Mutating a nanobody against an HMA domain-containing protein

Target, an HMA domain-containing protein from Betaproteobacteria: MEQIEFKVAGMTCGACVARVTRTLLSIPGVRNAEVDLARGMARAQVDDIAAVQPALLQALAAAGYPSEPLTGSAVSVEGTQGAAPGGSSSDPRANRGGCCCGH

Starting nanobody, numbered sequentially rather than by an antibody scheme: QVQLQESGGGLVQAGGSLRLSCAASGTIGRVIESGWYRQAPGKQREWVAGINDDGGTDYADFVKGRFTISRDNAKNTVFLQMNSLKPEDTAVYYCNRLIESGPPYVVPWGKGTQVTVSS

Folding the sequences together gives this model.
Amino acid sequence: MEQIEFKVAGMTCGACVARVTRTLLSIPGVRNAEVDLARGMARAQVDDIAAVQPALLQALAAAGYPSEPLTGSAVSVEGTQGAAPGGSSSDPRANRGGCCCGH
Amino acid sequence: QVQLQESGGGLVQAGGSLRLSCAASGTIGRVIESGWYRQAPGKQREWVAGINDDGGTDYADFVKGRFTISRDNAKNTVFLQMNSLKPEDTAVYYCNRLIESGPPYVVPWGKGTQVTVSS
């Protein structure tokens, strides 16, 4: 059993945590997950880091939470980090029920 | 720490119904969402249904219209009513909770209950 720690952009409330968690738990090879909302970080318990990490990062980005491993790698996806001006799908103008708690 | 216990599984004929229960006990933090997942032998675990802390529900496409998630907050119990069961629904069903237990949110799981649907 191995673990991946990663930084998750865009988590602002409990609803964001729920969405990130469901995304992680639906990925093949992920056994369980923990999320630290205050630090913007998550940890996944996985069968094999090399097999799981690409799918994990891709799925989180597709859900609107671009993420990077805590091994110091650069973020492979730009424009949706937790800063508000990024033009992400959590844009307040979209007014959808994403993880934006400010509407 | 929280402990989850599923019950209500069993053998049922296609077209039949079962009601699964997931009772939580122990020290329970703030529950953000409760969920049901399933895993058939040799297959990936898949999400089935969820209910969030304000009562909103959501379902996977393959069970919409047949399954209903609900809860009894007084008993810390979440239910999955499964109607019109098909052999494809055969799996071990697991419940979980998403819990704010301090700085981290954590996901305790139950041990699972077997559901078998015969043709």

Nothing here was measured in the lab; all structures and effects on binding are computational predictions.

1. The first step changed the nanobody's Asp58 to Tyr, Leu98 to Phe, Pro103 to Arg and Val107 to Tyr. Computed binding fell sharply, so the starting design remained the running best. Asp58 in CDR2 had formed a salt bridge with the target's Arg22, while in CDR3, Leu98 had rested on the target's helical Val17, Ala18 and Thr21, and Val107 on its Leu25. The variant could not be placed reliably, but losing a charge pair while crowding the helix with aromatic rings is a plausible explanation.

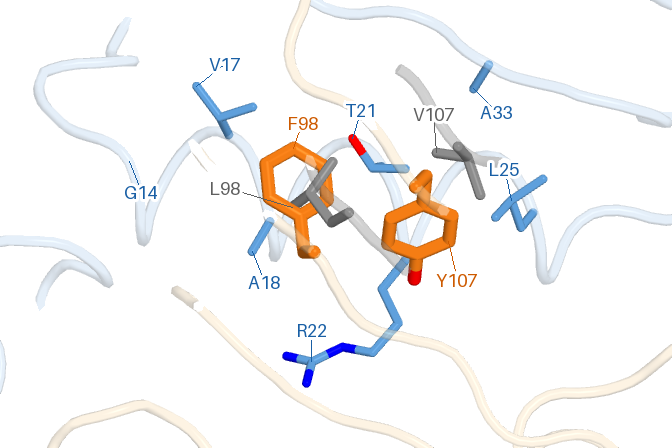
Leu98 to Phe and Val107 to Tyr near the target's Val17, Ala18, Thr21 and Leu25, with old side chains gray, new ones orange and target residues blue. These views use one predicted model apiece and draw its polar contacts as dashes; the text counts only contacts that most of the models share.

2. Ile32 to Asn, Pro104 to Lys and Tyr105 to Phe left the modelled interaction about as strong as before, and were not kept. In CDR1, Asn32 only grazed the target's Gly14, where Ile32 had packed. Lys104 gained a salt bridge with the target's Glu34 but also sat near its Arg43, so attraction and repulsion may have offset each other. Phe105 preserved the packing on the target's Val17 and Leu37 and the backbone hydrogen bond with its Val35, suggesting that the tyrosine hydroxyl is dispensable.

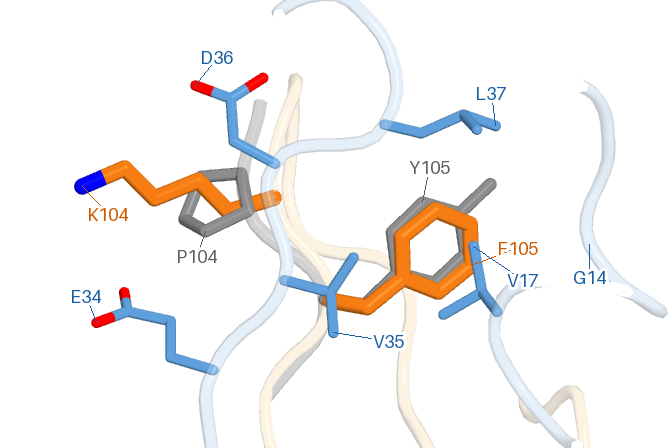
Tyr105 to Phe and Pro104 to Lys, shown with the target's Val17, Glu34, Val35 and Leu37.

3. With Asp54 to Tyr, Pro103 to Gly and Val106 to Thr, the nanobody was expected to be a stronger binder, and it became the running best. Position 54 in CDR2 had no lasting target contact before or after. Gly103 gave up the proline's faint contacts, Thr106 lay against the target's Glu34 as valine had, and the unchanged Pro104 now packed on the target's Asp36. Glycine may have let CDR3 settle more comfortably along that strand, though this step cannot separate the three mutations.

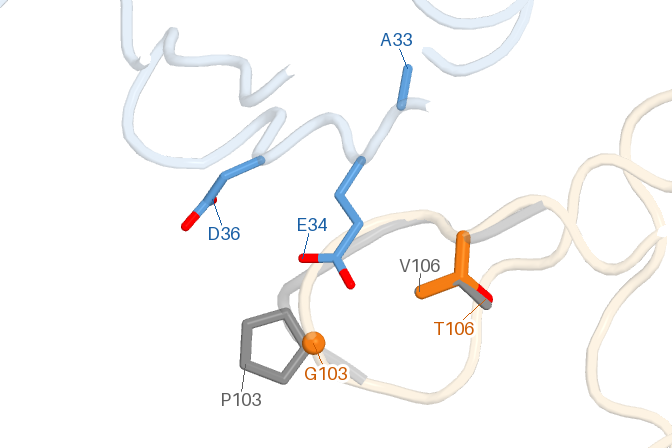
Val106 to Thr and Pro103 to Gly beside the target's Ala33, Glu34 and Asp36.

4. Ile32 to Val, on its own, made no real difference to computed binding, and the running best stayed. The shorter side chain only brushed the target's Gly14, and the nanobody's Glu33 lost its packing on the target's Ala18. These CDR1 contacts appear to contribute little.

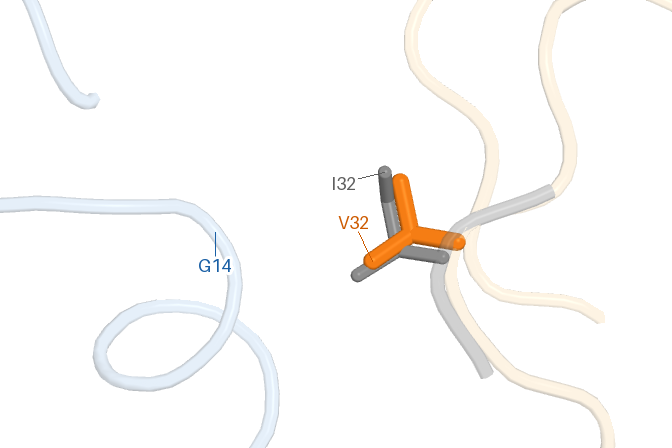
Ile32 to Val next to the target's Gly14.

5. The next step combined Glu33 to Asp, Asp58 to Tyr, Leu98 to Ala and Tyr105 to Arg. The modelled interaction got much weaker, and the variant was dropped. No dependable binding arrangement emerged, so only the old contacts offer clues. Tyr105 had covered the target's Gly14, Val17 and Leu37, a nonpolar patch poorly suited to a charge. Alanine would also fill less of the space Leu98 had occupied, and Tyr58 could not replace the salt bridge to the target's Arg22.

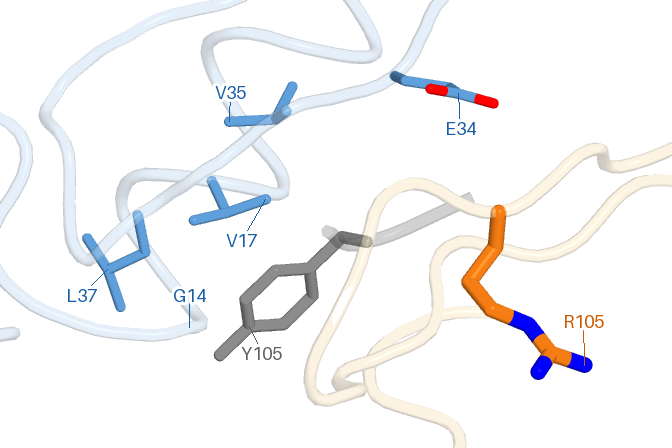
Tyr105 to Arg, laid onto the earlier design's pose, with the target's Gly14, Val17, Val35 and Leu37.

6. Asn96 to Tyr, Pro104 to His and Val107 to Tyr, all in CDR3, gave what was expected to be a far weaker binder, which was discarded. Asn96 had just reached the target's Leu25, Pro104 had packed on its Asp36, and the backbone of Val107 had hydrogen-bonded to its Asn32. The new contacts are unknown because the placement was uncertain. Two tyrosines may be too bulky near the target's Leu25, which the framework residues Tyr37 and Trp109 already covered.

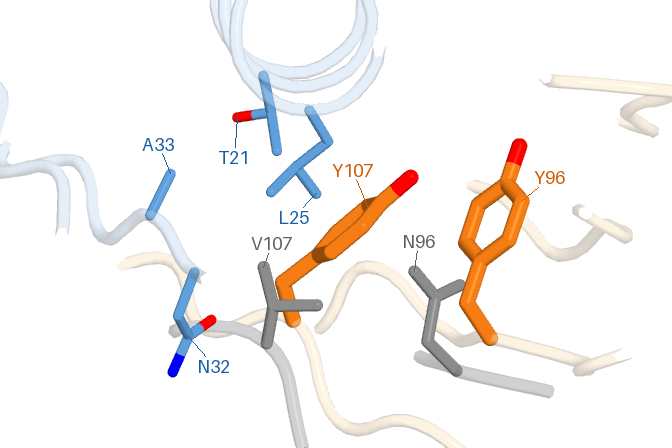
Val107 to Tyr and Asn96 to Tyr around the target's Thr21, Leu25 and Asn32.

7. This step made Glu33 to Asp, Leu98 to Val, Tyr105 to Arg and Val107 to Ala. Computed binding went down steeply, leaving the running best in place. Asp33 still touched the target's Ala18, but the nanobody shifted. Arg105 left the nonpolar patch for a salt bridge with the target's Asp36, Val98 no longer reached its Thr21, and Ala107 lost steady contact. The nanobody's Asp58 parted from the target's Arg22, and the framework's Arg45 lost its hydrogen bonds to the backbone of the target's Leu25 and Val30. The new charge pair, along with new contacts from Pro104, apparently could not make up for those losses.

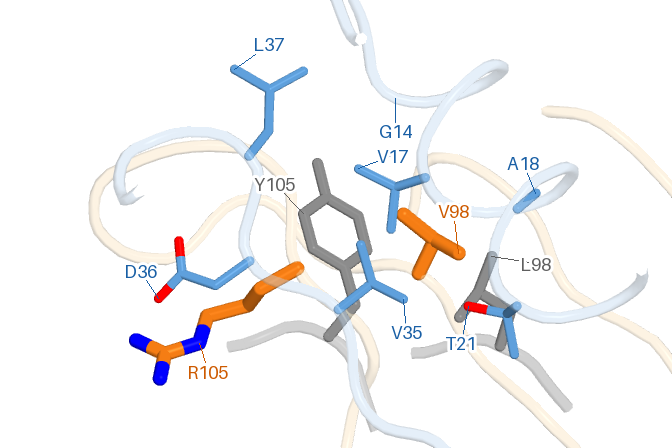
Tyr105 to Arg and Leu98 to Val, with the target's Val17, Ala18, Thr21, Asp36 and Leu37.

8. After Leu98 to Met, Thr106 to Arg and Val107 to Pro, the modelled interaction was far weaker, and none was carried forward. Arg106 formed a salt bridge with the target's Glu34 and Pro107 packed on its Thr21 and Leu25, but the backbone hydrogen bond from position 107 to the target's Asn32 was gone. Proline lacks a backbone NH and restricts the chain, which may have contributed. The nanobody moved, with Met98 missing the target's Thr21, Tyr105 leaving its Leu37, and Arg45 again losing its hold on the target backbone.

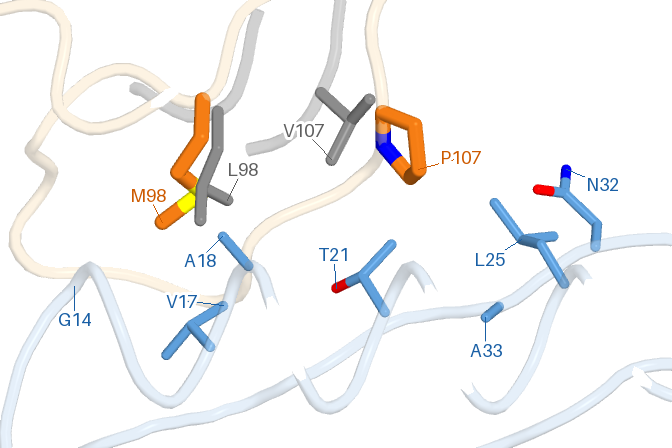
Leu98 to Met and Val107 to Pro, with the old binder laid onto the new pose, near the target's Val17, Thr21, Leu25 and Asn32.

9. Tyr54 to Phe, Asn96 to Leu and Tyr105 to Ser lowered computed binding by a large margin, so they were set aside. Phe54 stayed clear of the target, and Leu96 made only glancing contact with its Thr21 and Leu25. Ser105 kept the backbone hydrogen bond with the target's Val35 but lost the ring's packing on Gly14, Val17 and Leu37. The nanobody's Val107 and Trp109 also lost their hydrogen bonds to the target's Asn32. The missing ring is the likeliest cause, although it was not tested alone.

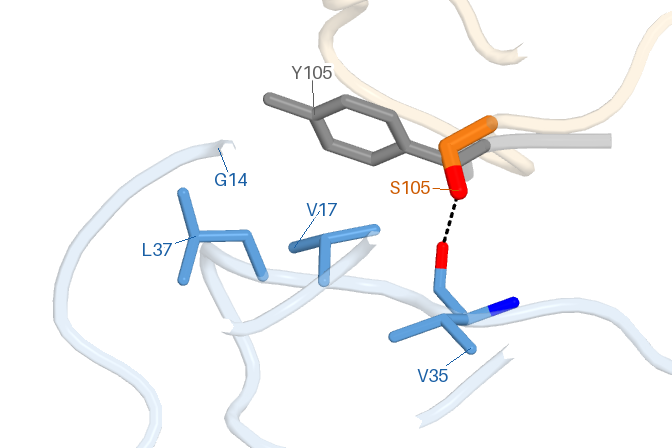
Tyr105 to Ser beside the target's Gly14, Val17, Val35 and Leu37.

10. Next came Glu33 to Phe, Asp58 to Tyr, Asn96 to Phe and Tyr105 to His. The result was expected to be a much weaker binder and was not retained. With no trustworthy model of the complex, the cause is unclear. Histidine is smaller and more polar than the tyrosine that had covered the target's Val17 and Leu37, the charge facing its Arg22 was removed, and the phenylalanines added bulk near its Ala18 and Leu25.

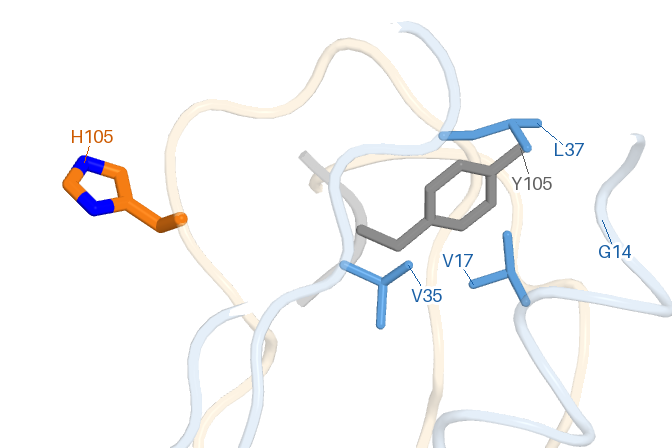
Tyr105 to His, laid onto the earlier design's pose, with the target's Gly14, Val17, Val35 and Leu37.

11. The single mutation Tyr54 to Asn left computed binding essentially level, and Tyr54 was retained. Neither side chain held a steady target contact, although the nanobody's Tyr105 picked up packing on the target's Val35. This suggests that the aromatic ring at 54 was not behind the gain in step 3.

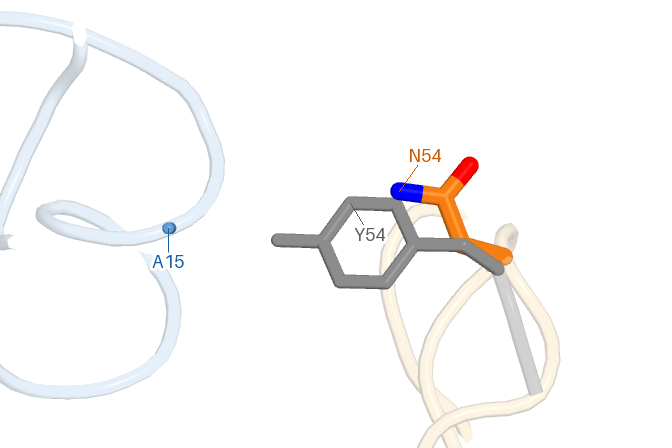
Tyr54 to Asn, shown with the target's Ala15.

12. Pro104 to Ile strengthened the modelled interaction and gave a new running best. Proline had packed on the target's Asp36, whereas isoleucine lay across both Glu34 and Asp36. Next door, the nanobody's Gly103 gained a backbone-to-backbone hydrogen bond with the target's Leu37. Isoleucine favors extended backbones and can rest on the carbon portions of acidic side chains, so it probably helped CDR3 pair with the target strand. As the only mutation here, it can take the credit.

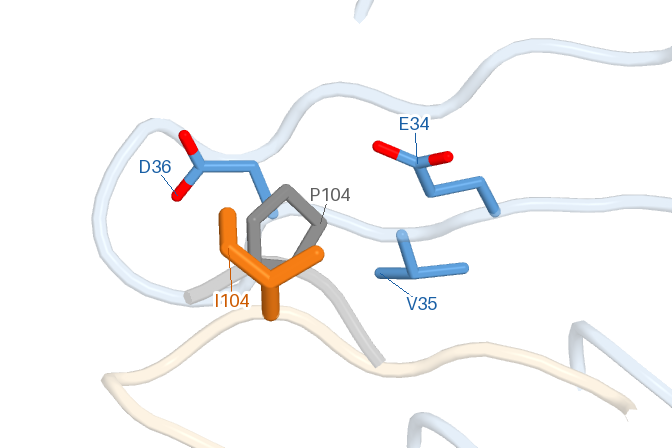
Pro104 to Ile against the target's Glu34, Val35 and Asp36.

13. Reverting Thr106 to Val produced a design expected to bind about equally well, so the running best kept threonine. Both of these similarly shaped, beta-branched residues packed on the target's Glu34, and the hydroxyl seems unimportant. Together with step 11, this points toward Gly103 as the useful mutation in step 3, though only indirectly.

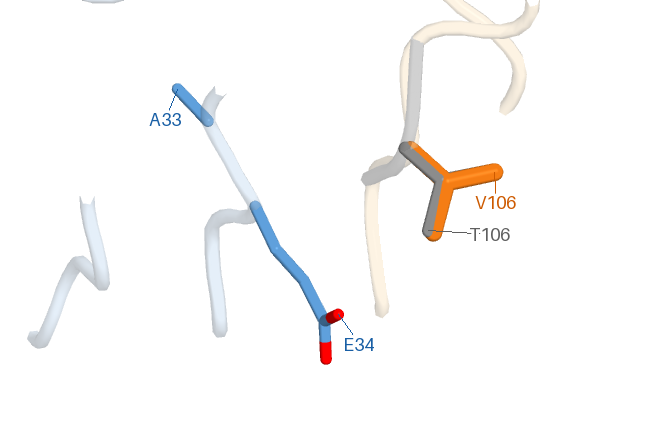
Thr106 to Val, with the old binder laid onto the new pose, beside the target's Ala33 and Glu34.

14. With Asp58 to Gln, Leu98 to Ser and Val107 to Asn, computed binding dropped heavily, and the running best was unchanged. The prediction did not settle on a convincing complex. Glutamine lacks the charge that had paired with the target's Arg22, and the other two mutations put polar groups where hydrophobic side chains had covered its Val17, Ala18, Thr21 and Leu25. Any of these could have hurt.

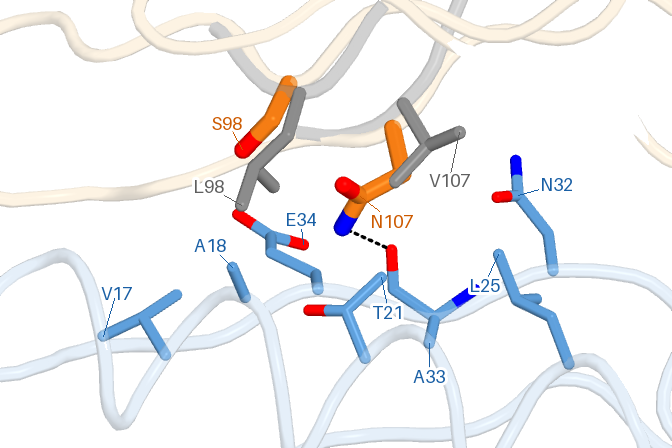
Val107 to Asn and Leu98 to Ser near the target's Val17, Ala18, Thr21 and Leu25.

15. This step introduced Gly29 to Ser, Ile32 to Val, Asp53 to Glu and Asp58 to Glu. The modelled interaction got stronger, and all four passed into the running best. Positions 29 and 53 made no persistent target contact before or after, and Val32 packed on the target's Gly14 as isoleucine had. The clear difference was at 58, where aspartate had paired with the target's Arg22 alone and the longer glutamate reached both Arg19 and Arg22. That reach is the most plausible source of the gain, but no variant isolated it.

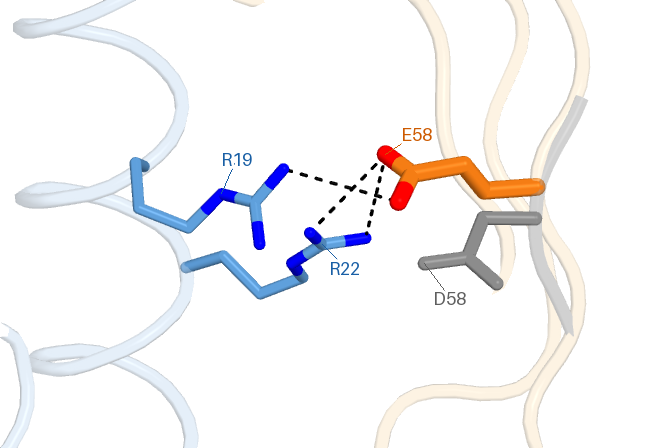
Asp58 to Glu with the target's Arg19 and Arg22.

16. Leu98 to Tyr, Ile104 to Val, Tyr105 to Trp and Thr106 to Ile were expected to make a far weaker binder, and were left behind. The variant's position on the target was unresolved. The mutations at 104 and 106, which had lain along the target's Glu34 and Asp36, were fairly conservative. Suspicion falls more on 98 and 105, where both old side chains had met the target's Val17 and larger rings might not fit together.

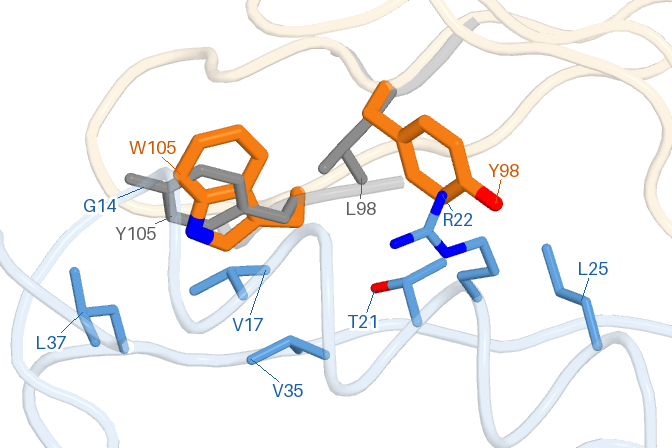
Tyr105 to Trp and Leu98 to Tyr, laid onto the earlier design's pose, with the target's Val17, Thr21 and Leu37.

17. Val32 to Ile, Gly103 to Ser, Tyr105 to Asn and Val107 to Leu greatly weakened the modelled interaction, so the running best stood. No reliable structure showed the new contacts. Isoleucine had been tolerated at 32, but Asn105 would lack the ring that covered the target's Val17 and Leu37. Ser103 and Leu107 might also have disturbed the backbone hydrogen bonds those positions had made with the target's Leu37 and Asn32, respectively.

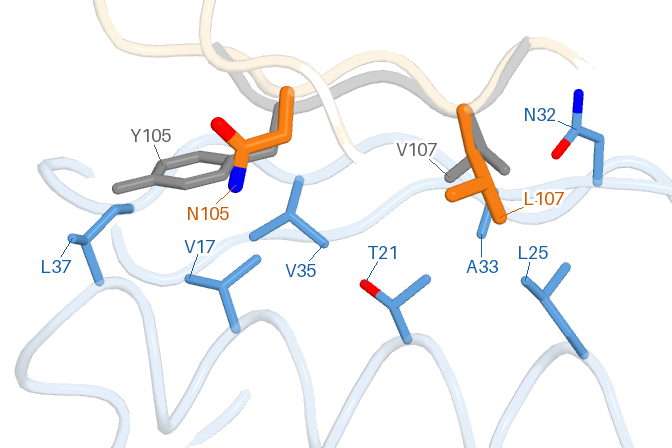
Tyr105 to Asn and Val107 to Leu, laid onto the earlier design's pose, with the target's Val17, Leu25, Asn32 and Leu37.

The best design overall came from step 15 and was predicted to bind far more strongly than the start, with a confidently modelled interface. It carried Gly29 to Ser, Ile32 to Val, Asp53 to Glu, Asp54 to Tyr, Asp58 to Glu, Pro103 to Gly, Pro104 to Ile and Val106 to Thr.

Final sequence: QVQLQESGGGLVQAGGSLRLSCAASGTISRVVESGWYRQAPGKQREWVAGINEYGGTEYADFVKGRFTISRDNAKNTVFLQMNSLKPEDTAVYYCNRLIESGGIYTVPWGKGTQVTVSS

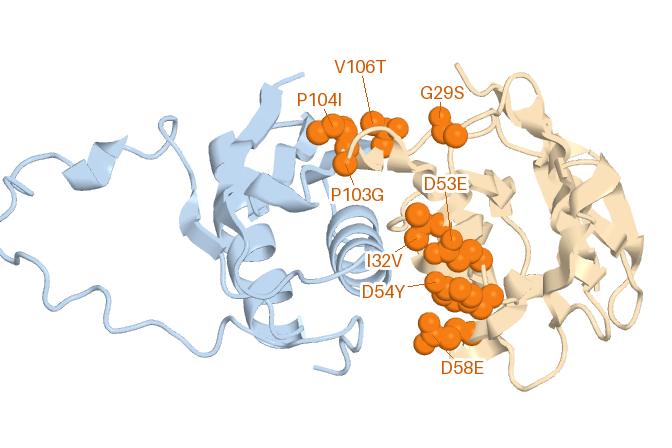
The whole final complex, with the target pale blue, the nanobody pale orange and side chains that differ from the start as orange spheres.

For this target, the predictions favor a CDR3 that runs along the exposed strand, with backbone hydrogen bonds from the nanobody's 103, 105 and 107 to the target's Leu37, Val35 and Asn32. That stretch did best with glycine at 103, isoleucine at 104 and a small beta-branched residue at 106. They also favor snug hydrophobic cover of the neighboring helix: leucine at 98, tyrosine or possibly phenylalanine at 105, and valine at 107. An acidic residue at 58, probably best glutamate, suits the target's Arg19 and Arg22. The framework's Tyr37, Gln44, Arg45, Trp47 and Trp109 complete the interface and were never varied, while positions 32 and 54 seem permissive.

The predictions argue against removing the charge at 58, making 105 small, charged or bulkier, replacing Leu98 or Val107, and putting large hydrophobic residues at 96. Those mutations were always made in combination, so their individual costs remain uncertain. No design that added a salt bridge to the target's Glu34 or Asp36 improved computed binding, whereas better packing and backbone pairing along that strand did.